Mutations in an antibody Fv against a bacterial HicB-like antitoxin

The target was a bacterial protein containing a HicB-like antitoxin domain.

Target sequence: MKKGLNKLSYTVVFAAAEEGGYTATVPALPGCISEGDTFEQAKKNIAEAIGLYLEVTKPKDRASGLADFVIAPVSVSA

Starting Fv, numbered sequentially along each chain: VH: EVQLVESGGGLVQPGGSLRLSCAASGFTIDDRWVHWVRKAPGKGLEWVARINTSSGFTRYADSVKGRFTISADTSKNTAYLQMNSLRAEDTAVYYCSRGMPVNAFAFEYWGQGTLVTVSS VL: DIQMTQSPSSLSASVGDRVTITCRASQDIDGFLAWYQEKPGKAPKLLIYSAFILQSGVPSRFSGSRSGTDFTLTISSLQPEDFATYYCQQSQGYPLTFGQGTKVEIK

A model of the two together, with the target as the first chain:
Amino acid sequence: MKKGLNKLSYTVVFAAAEEGGYTATVPALPGCISEGDTFEQAKKNIAEAIGLYLEVTKPKDRASGLADFVIAPVSVSA
Amino acid sequence: EVQLVESGGGLVQPGGSLRLSCAASGFTIDDRWVHWVRKAPGKGLEWVARINTSSGFTRYADSVKGRFTISADTSKNTAYLQMNSLRAEDTAVYYCSRGMPVNAFAFEYWGQGTLVTVSS
Amino acid sequence: DIQMTQSPSSLSASVGDRVTITCRASQDIDGFLAWYQEKPGKAPKLLIYSAFILQSGVPSRFSGSRSGTDFTLTISSLQPEDFATYYCQQSQGYPLTFGQGTKVEIK
């Protein structure tokens, strides 16, 4: 029997690494991190990491207030 | 059942070379992060190098860049650290370790270590 | 590079004591911190990752917590097998860096 029929979506931040590739972090899941040498590899790896993180943590261990946030440019005069 | 076994340490003069091996069993190193970490006498732990075995991409601590090369042979389930231009400050026990799936930068399994002594 | 500063560098305690060890990061590392136990002649053993998640097989007397860039390892009731050196390690990015260690000795 397949685990969990519900699909969950987590916002993932991909940051380009200095020597190439991406580091992937999950704001709603403190301490969940992975990397990949391409965007697609990093995406695959963080999906696996999220699944395992959810198996070893409880909802109380997760950042409840980070599910809603906005990323937007802000112009400033310097 | 997961094991990492380091070998290839020994005594070498400054400027010399050694190749360390990290043989894995109980898992395949394919599509994994393998790291080297060292502990010098009377000092703490220092991360040295990492390879992603699926892509072959490597990263190094500044103290060893240009002198050390990390590699992997997935057909032998073994990672390597080629150490060239060795210096006295490279004297340490060298551990290999595996990054965790949940946190790629944390070290879940460690070998027993192999001692490298650089002395004239 | 992210520097990890542990305190104290050593402490003496008795079996049954509550022991706390702190680790401060030189910049924000979110919850990307691991704790290791090292005994003489043995490789380090992972205790806690992601600041608070207990590694499988580690006794529940060990716990981790975070306040900003300050991280704490707590042993709620020290046992004879817990006399060892403890290291923190930031797991946010390269170069991966460790604290200098805290030696827990028998009083």
């Amino acid at each position: 029997m397949k685990k969990g029929l519900n699909k969950l979506s987590y916002t993932v931040v991909f940051a380009a690494a200095e020597e190439g590739g991406y580091t992937a972090t999950v704001p709603a899941l403190p301490g969940c991190i992975s990397e990949g040498d391409t965007f697609e590899q990093a995406k695959k790896n963080i999906a696996e990491a999220i699944g395992l993180y959810l198996e070893v943590t409880k909802p109380k261990d997760r950042a409840s207030g980070l599910a809603d946030f906005v990323i937007a440019p802000v112009s400033v005069s310097a | 059942e997961v094991q990492l076994v380091e070998s290839g340490g020994g005594l070498v003069q400054p400027g010399g070379s050694l190749r360390l091996s990290c043989a894995a069993s109980g898992f395949t190193i394919d599509d994994r992060w393998v790291h080297w970490v060292r502990k010098a006498p009377g000092k703490g732990l220092e991360w040295v190098a990492r390879i992603n075995t699926s892509s072959g991409f490597t990263r190094y601590a500044d103290s060893v860049k240009g002198r050390f090369t990390i590699s992997a042979d997935t057909s032998k389930n073994t990672a390597y650290l080629q150490m060239n231009s060795l210096r006295a400050e490279d004297t340490a026990v060298y551990y290999c370790s595996r990054g965790m799936p949940v946190n790629a930068f944390a070290f879940e399994y460690w070998g027993q270590g192999t001692l490298v002594t650089v002395s004239s | 590079d992210i520097q990890m500063t542990q305190s104290p560098s050593s402490l003496s305690a008795s079996v049954g004591d509550r022991v706390t060890i702190t680790c401060r990061a030189s910049q924000d590392i979110d919850g990307f911190l691991a704790w290791y136990q090292e005994k003489p002649g043995k490789a380090p053993k992972l205790l806690i990752y992601s600041a608070f998640i207990l590694q499988s097989g580690v006794p529940s007397r060990f716990s981790g917590s975070r306040s900003g860039t300050d991280f704490t390892l707590t042993i709620s009731s020290l046992q004879p097998e817990d006399f060892a050196t403890y290291y923190c390690q930031q797991s946010q990015g390269y170069p991966l860096t460790f604290g200098q260690g805290t030696k827990v000795e028998i009083k």

All structures and changes in binding described here were predicted by computation, not measured.

(1) VH F57W, in CDR-H2, lowered computed binding relative to the starting design. The mutation enlarged an aromatic side chain, but neither Fv could be placed reliably on the target, so no contacts explained the decline. The starting design remained the incumbent.

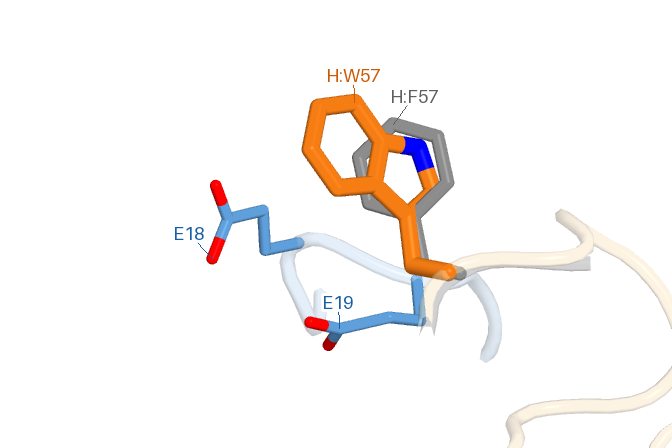
VH F57W near target E18 and E19, with the earlier binder laid onto the new pose, the old side chain in gray, the new one in orange and target residues in blue. Here and below, any dashes link polar atoms that lie close in one sampled model; the discussion ignores those that don't recur across predictions.

(2) VH A104V, in CDR-H3, left computed binding about the same and was not kept. Whereas the incumbent had no dependable pose, the valine was modelled against target S34, with a main-chain hydrogen bond to target I33. These contacts brought no evident advantage.

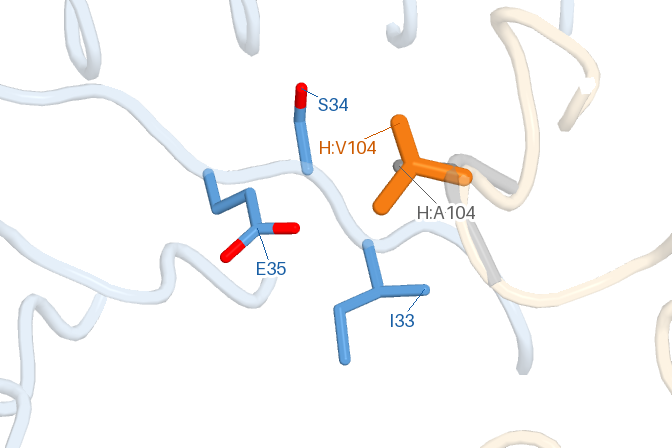
VH A104V beside target I33, S34 and E35.

(3) The predicted effect of VL F52L + I53L was negative. Both CDR-L2 positions stayed hydrophobic while changing shape. The binding geometry was uncertain before and after, leaving the result without a structural explanation.

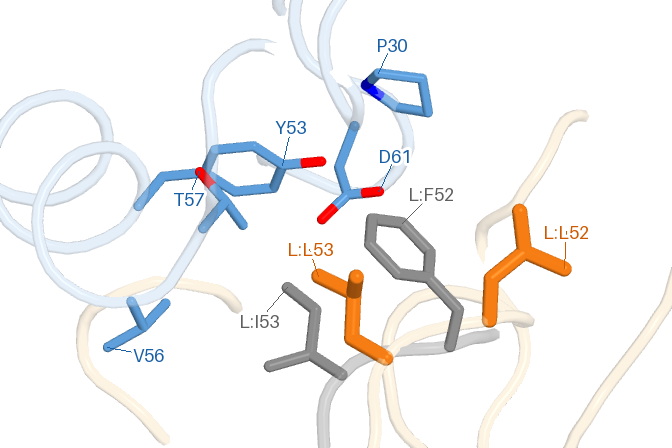
VL F52L + I53L with target P30, Y53, V56, T57 and D61.

(4) With VL F32N, in CDR-L1, computed binding rose sharply. The Fv now adopted a well-defined pose, in which the asparagine rested against I33 on a target strand. The smaller, polar side chain may have allowed an approach that the phenyl ring hindered, although there was no reliable earlier pose for comparison. This variant became the incumbent.

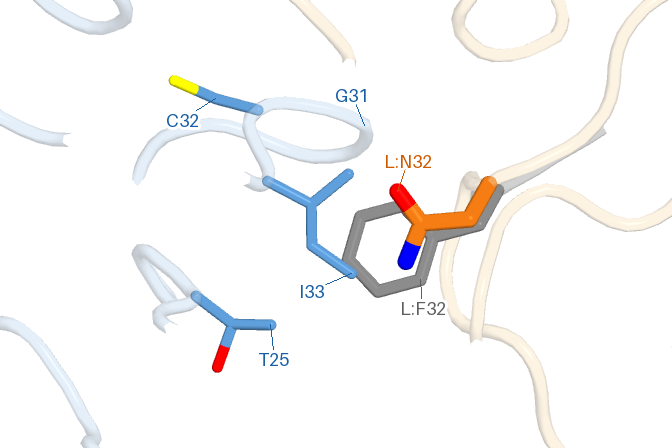
VL F32N with target T25, G31, C32 and I33.

(5) VH F57W + A104V raised computed binding. VH F57 had contacted only target D37, whereas the broader tryptophan also covered target G21, E35 and G36. VH V104 preserved the alanine's main-chain hydrogen bond to target I33 and its contact with target S34. Nearby, VH S54 lost a hydrogen bond to target Q41, and VH S55 lost contact with target D37. The wider aromatic contact was a plausible source of the gain, but neither mutation was tested alone on this incumbent. Since neither had helped the starting design, their value may have depended on VL N32 or on each other. Both were carried forward.

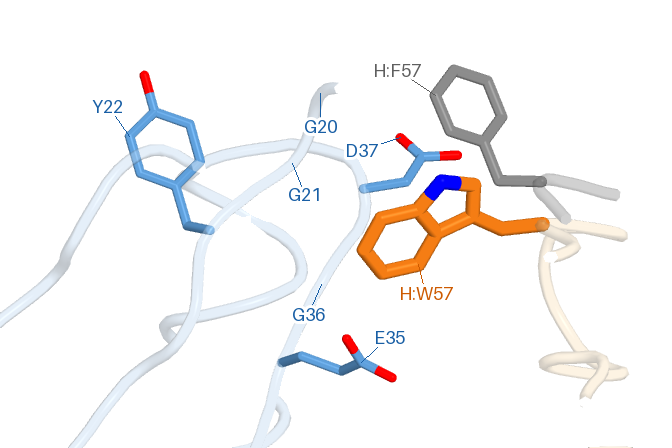
VH F57W among target G20, G21, Y22, E35, G36 and D37.

(6) VH W33F, in CDR-H1, had a strongly negative predicted effect. The tryptophan had hydrogen-bonded to target E35 and lain against both E35 and target N45. Phenylalanine, which is smaller and lacks the indole NH, kept only the packing against E35. VH W57 also lost its contacts with target G21, E35 and G36. New hydrogen bonds from VH N52 and S54 to target Q41 apparently did not compensate.

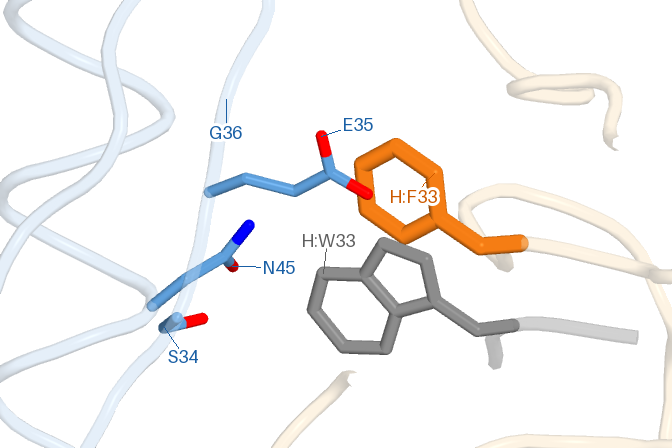
VH W33F with target S34, E35, G36 and N45.

(7) Computed binding fell steeply with VH V102H + VL F52I. In CDR-H3, histidine retained the valine's backbone hydrogen bond to target I33 and its contacts with target L52 and Y53, and also reached A49 and V56 on the same helix. VL I52, however, only grazed target D61, where phenylalanine had lain against target T57 and D61, and VL I53 lost target V56. A polar ring on a hydrophobic helix face, the thinner CDR-L2 contact, or both could have been responsible.

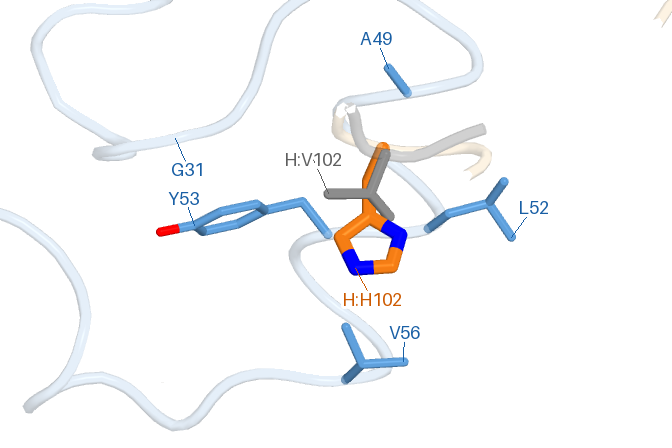
VH V102H with target G31, A49, L52, Y53 and V56.

(8) VL G31N, in CDR-L1, sent computed binding far down. The glycine had made only marginal contact with target G31, and the variant could no longer be positioned with confidence. There may have been too little room for a side chain beside the target loop, or CDR-L1 may have needed a backbone conformation that favors glycine.

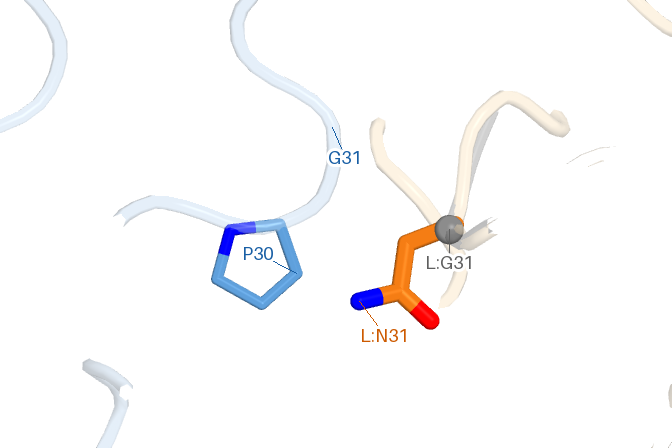
VL G31N near target P30 and G31, with the variant laid onto the earlier design's pose.

(9) For VH W33H + VL S50Y, the predicted effect was large and negative. Histidine preserved the hydrogen bond to target E35 but did not reach target N45. Tyrosine spread over target P30, G31 and I33, giving up the serine's hydrogen bond to the backbone of target G31. VL N32 lost target I33, and the CDR-H2 contacts shifted. Added bulk seemed a poor exchange for the original fit, although the two mutations could not be judged separately.

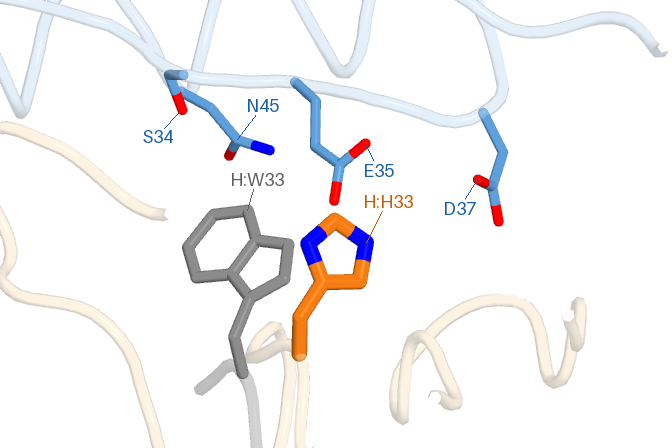
VH W33H with target S34, E35, D37 and N45.

(10) VH V102T + VL I53L greatly reduced computed binding. Threonine made the same contacts as valine but brought a hydroxyl to the largely nonpolar surface of target L52 and Y53, probably at a cost in desolvation. VL L53 still met target Y53 and T57 but exchanged target V56 for D61. Contacts from VL N32 to target I33 and from VL F52 to target T57 also disappeared. Either mutation could have contributed, despite the near-identical side-chain sizes.

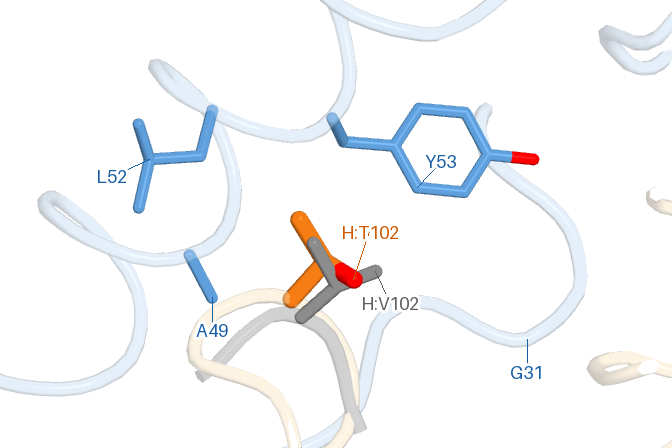
VH V102T with target G31, A49, L52 and Y53.

(11) VH F105I + VL Y49R produced a large drop in computed binding. In the incumbent, VH F105 of CDR-H3 lay across target I33 and E35, while the framework residue VL Y49 just brushed target V56. The variant had no trustworthy pose. Removing the ring from the strand and placing a charge near a hydrophobic patch were both possible causes.

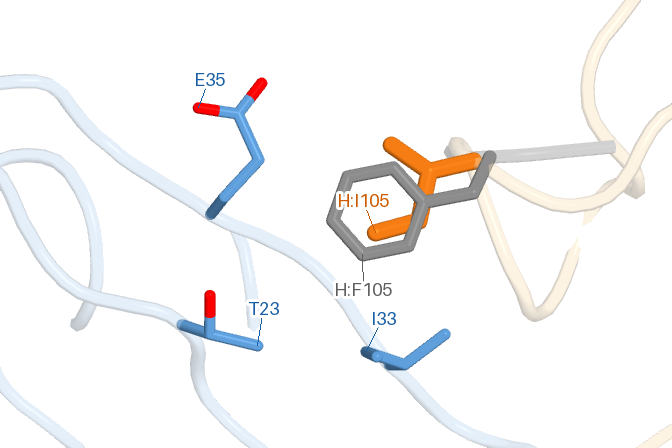
VH F105I with target T23, I33 and E35.

(12) Computed binding went down with VH F105L + VL D30Q. Leucine held target I33 but lost target E35, and the faint contact of VL residue 30 moved from target P30 and G31 to P27. Hydrogen bonds from VH W33 to target E35 and from VL S50 to target G31 were lost, although VL N32 gained one to the backbone of that glycine. Together with variant 11, this suggested that an aromatic ring suited VH position 105 better than an aliphatic chain, but neither variant isolated the change.

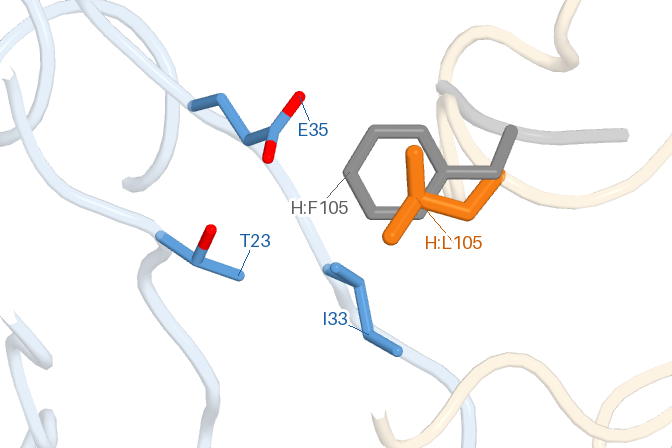
VH F105L with target T23, I33 and E35.

(13) The predicted effect of VL I53F + Y94F was strongly negative. At VL position 53, phenylalanine contacted target Y53 and T57 but, like leucine before it, missed target V56. In CDR-L3, VL F94 stayed against target E35 without the hydroxyl that had hydrogen-bonded to it. Packing was also lost between VH V102 and target L52, VL N32 and target I33, and VL F52 and target T57. The decline may have reflected a poorer fit on the helix, the missing hydrogen bond, or both.

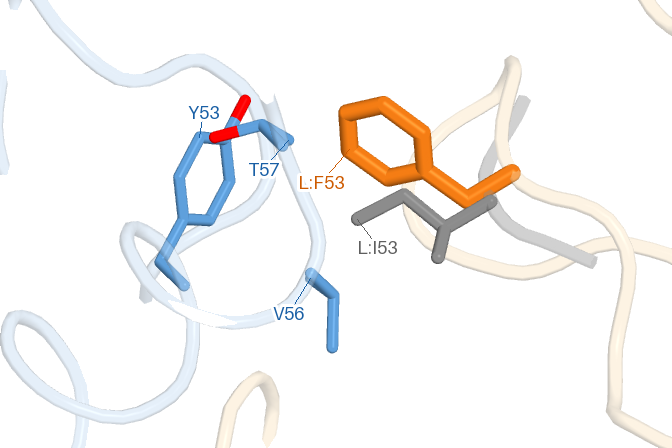
VL I53F with target Y53, V56 and T57.

(14) VL F52W made essentially no difference to computed binding. Tryptophan lay against target T57 and D61 just as phenylalanine had, suggesting that the site tolerated a larger aromatic ring without rewarding it. The incumbent from variant 5 was retained.

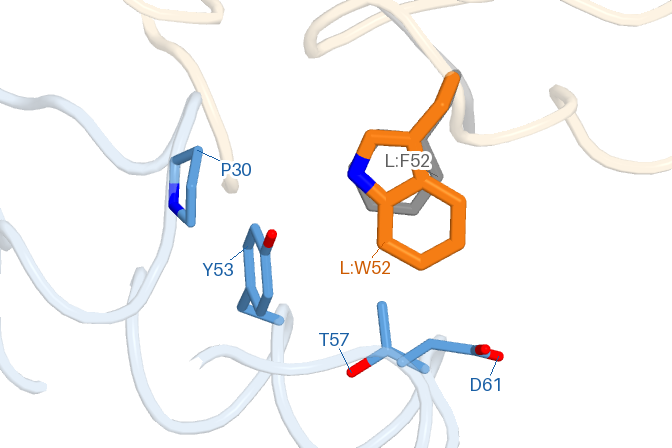
VL F52W with target P30, Y53, T57 and D61.

(15) With VH V104R + VL I53Q, computed binding dropped far below that of the incumbent. VH V104 had sat against target S34, its backbone bonded to target I33, and VL I53 had covered target Y53, V56 and T57. No reliable pose remained. Arginine may have been too large for a site where alanine and valine both fitted, and glutamine too polar for the helix surface.

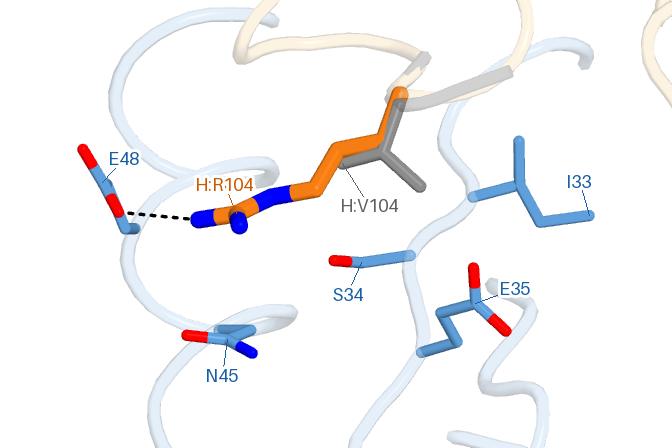
VH V104R with target I33, S34, E35, N45 and E48.

(16) VH N52K + P101V had a positive predicted effect. VH N52 had made no consistent contact, whereas lysine formed salt bridges with target E19 and E35, hydrogen-bonded to the backbone of target G20 and G36, and lay along target E35 and D37. In CDR-H3, proline had touched only target L52, while valine also reached target E48 and A49. VH R50 gained a salt bridge to target E19. VH W33 lost its hydrogen bond to target E35 and its contact with target N45 but picked up target G36 and Q41, and VH W57 lost target E35. A positive charge in an acidic cluster and fuller coverage of the helix were both plausible contributors. Both mutations were kept.

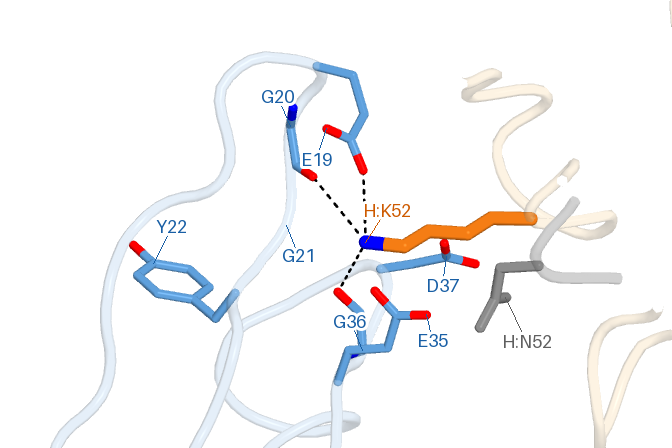
VH N52K among target E19, G20, E35, G36 and D37, with the earlier binder laid onto the new pose.

Variant 16 was the best design overall, carrying VH N52K + F57W + P101V + A104V and VL F32N. Its computed binding was far above that of the starting design, and its interface was modelled with confidence.

Final Fv: VH: EVQLVESGGGLVQPGGSLRLSCAASGFTIDDRWVHWVRKAPGKGLEWVARIKTSSGWTRYADSVKGRFTISADTSKNTAYLQMNSLRAEDTAVYYCSRGMVVNVFAFEYWGQGTLVTVSS VL: DIQMTQSPSSLSASVGDRVTITCRASQDIDGNLAWYQEKPGKAPKLLIYSAFILQSGVPSRFSGSRSGTDFTLTISSLQPEDFATYYCQQSQGYPLTFGQGTKVEIK

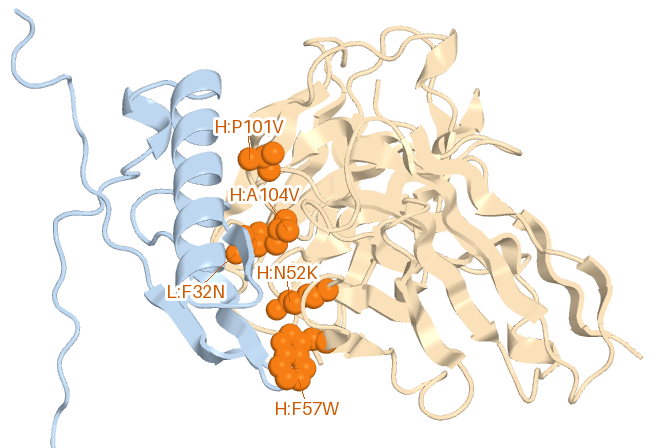
The final complex, with the target in pale blue, the binder in pale orange and side chains that differ from the start as orange spheres.

Against the target's acidic surface, the predictions favored positive charges and hydrogen-bond donors. VH R50, K52 and R59 converged on target E19, VH K52 and VL Y94 engaged target E35, VH S55 bonded to target D37, and VH R32 paired with target E48. Large aromatic side chains at VH 33, 57 and 105 covered the neighboring strands. VH W33 lacked its hydrogen bond in the final design, so its broad ring may have mattered more than its NH.

The predictions also favored a CDR-H3 whose backbone paired with target I33 through VH 102 and 104, with compact nonpolar side chains at both positions and at VH 101. VH V101, VH V102 and VL I53 covered the target helix from A49 to V56, with an aromatic residue at VL 52 beside them. Near the target loop at P30 and G31, small residues were preferred: glycine at VL 31, asparagine at VL 32 and serine at VL 50. The changes to avoid were added bulk beside that loop, polar or charged groups facing the hydrophobic helix, a long side chain at VH 104, replacement of VL I53, and smaller side chains at VH 33 or 105. Of these warnings, only those at VH 33, VL 31 and VL 32 rested on single mutations; the others were inferred from pairs.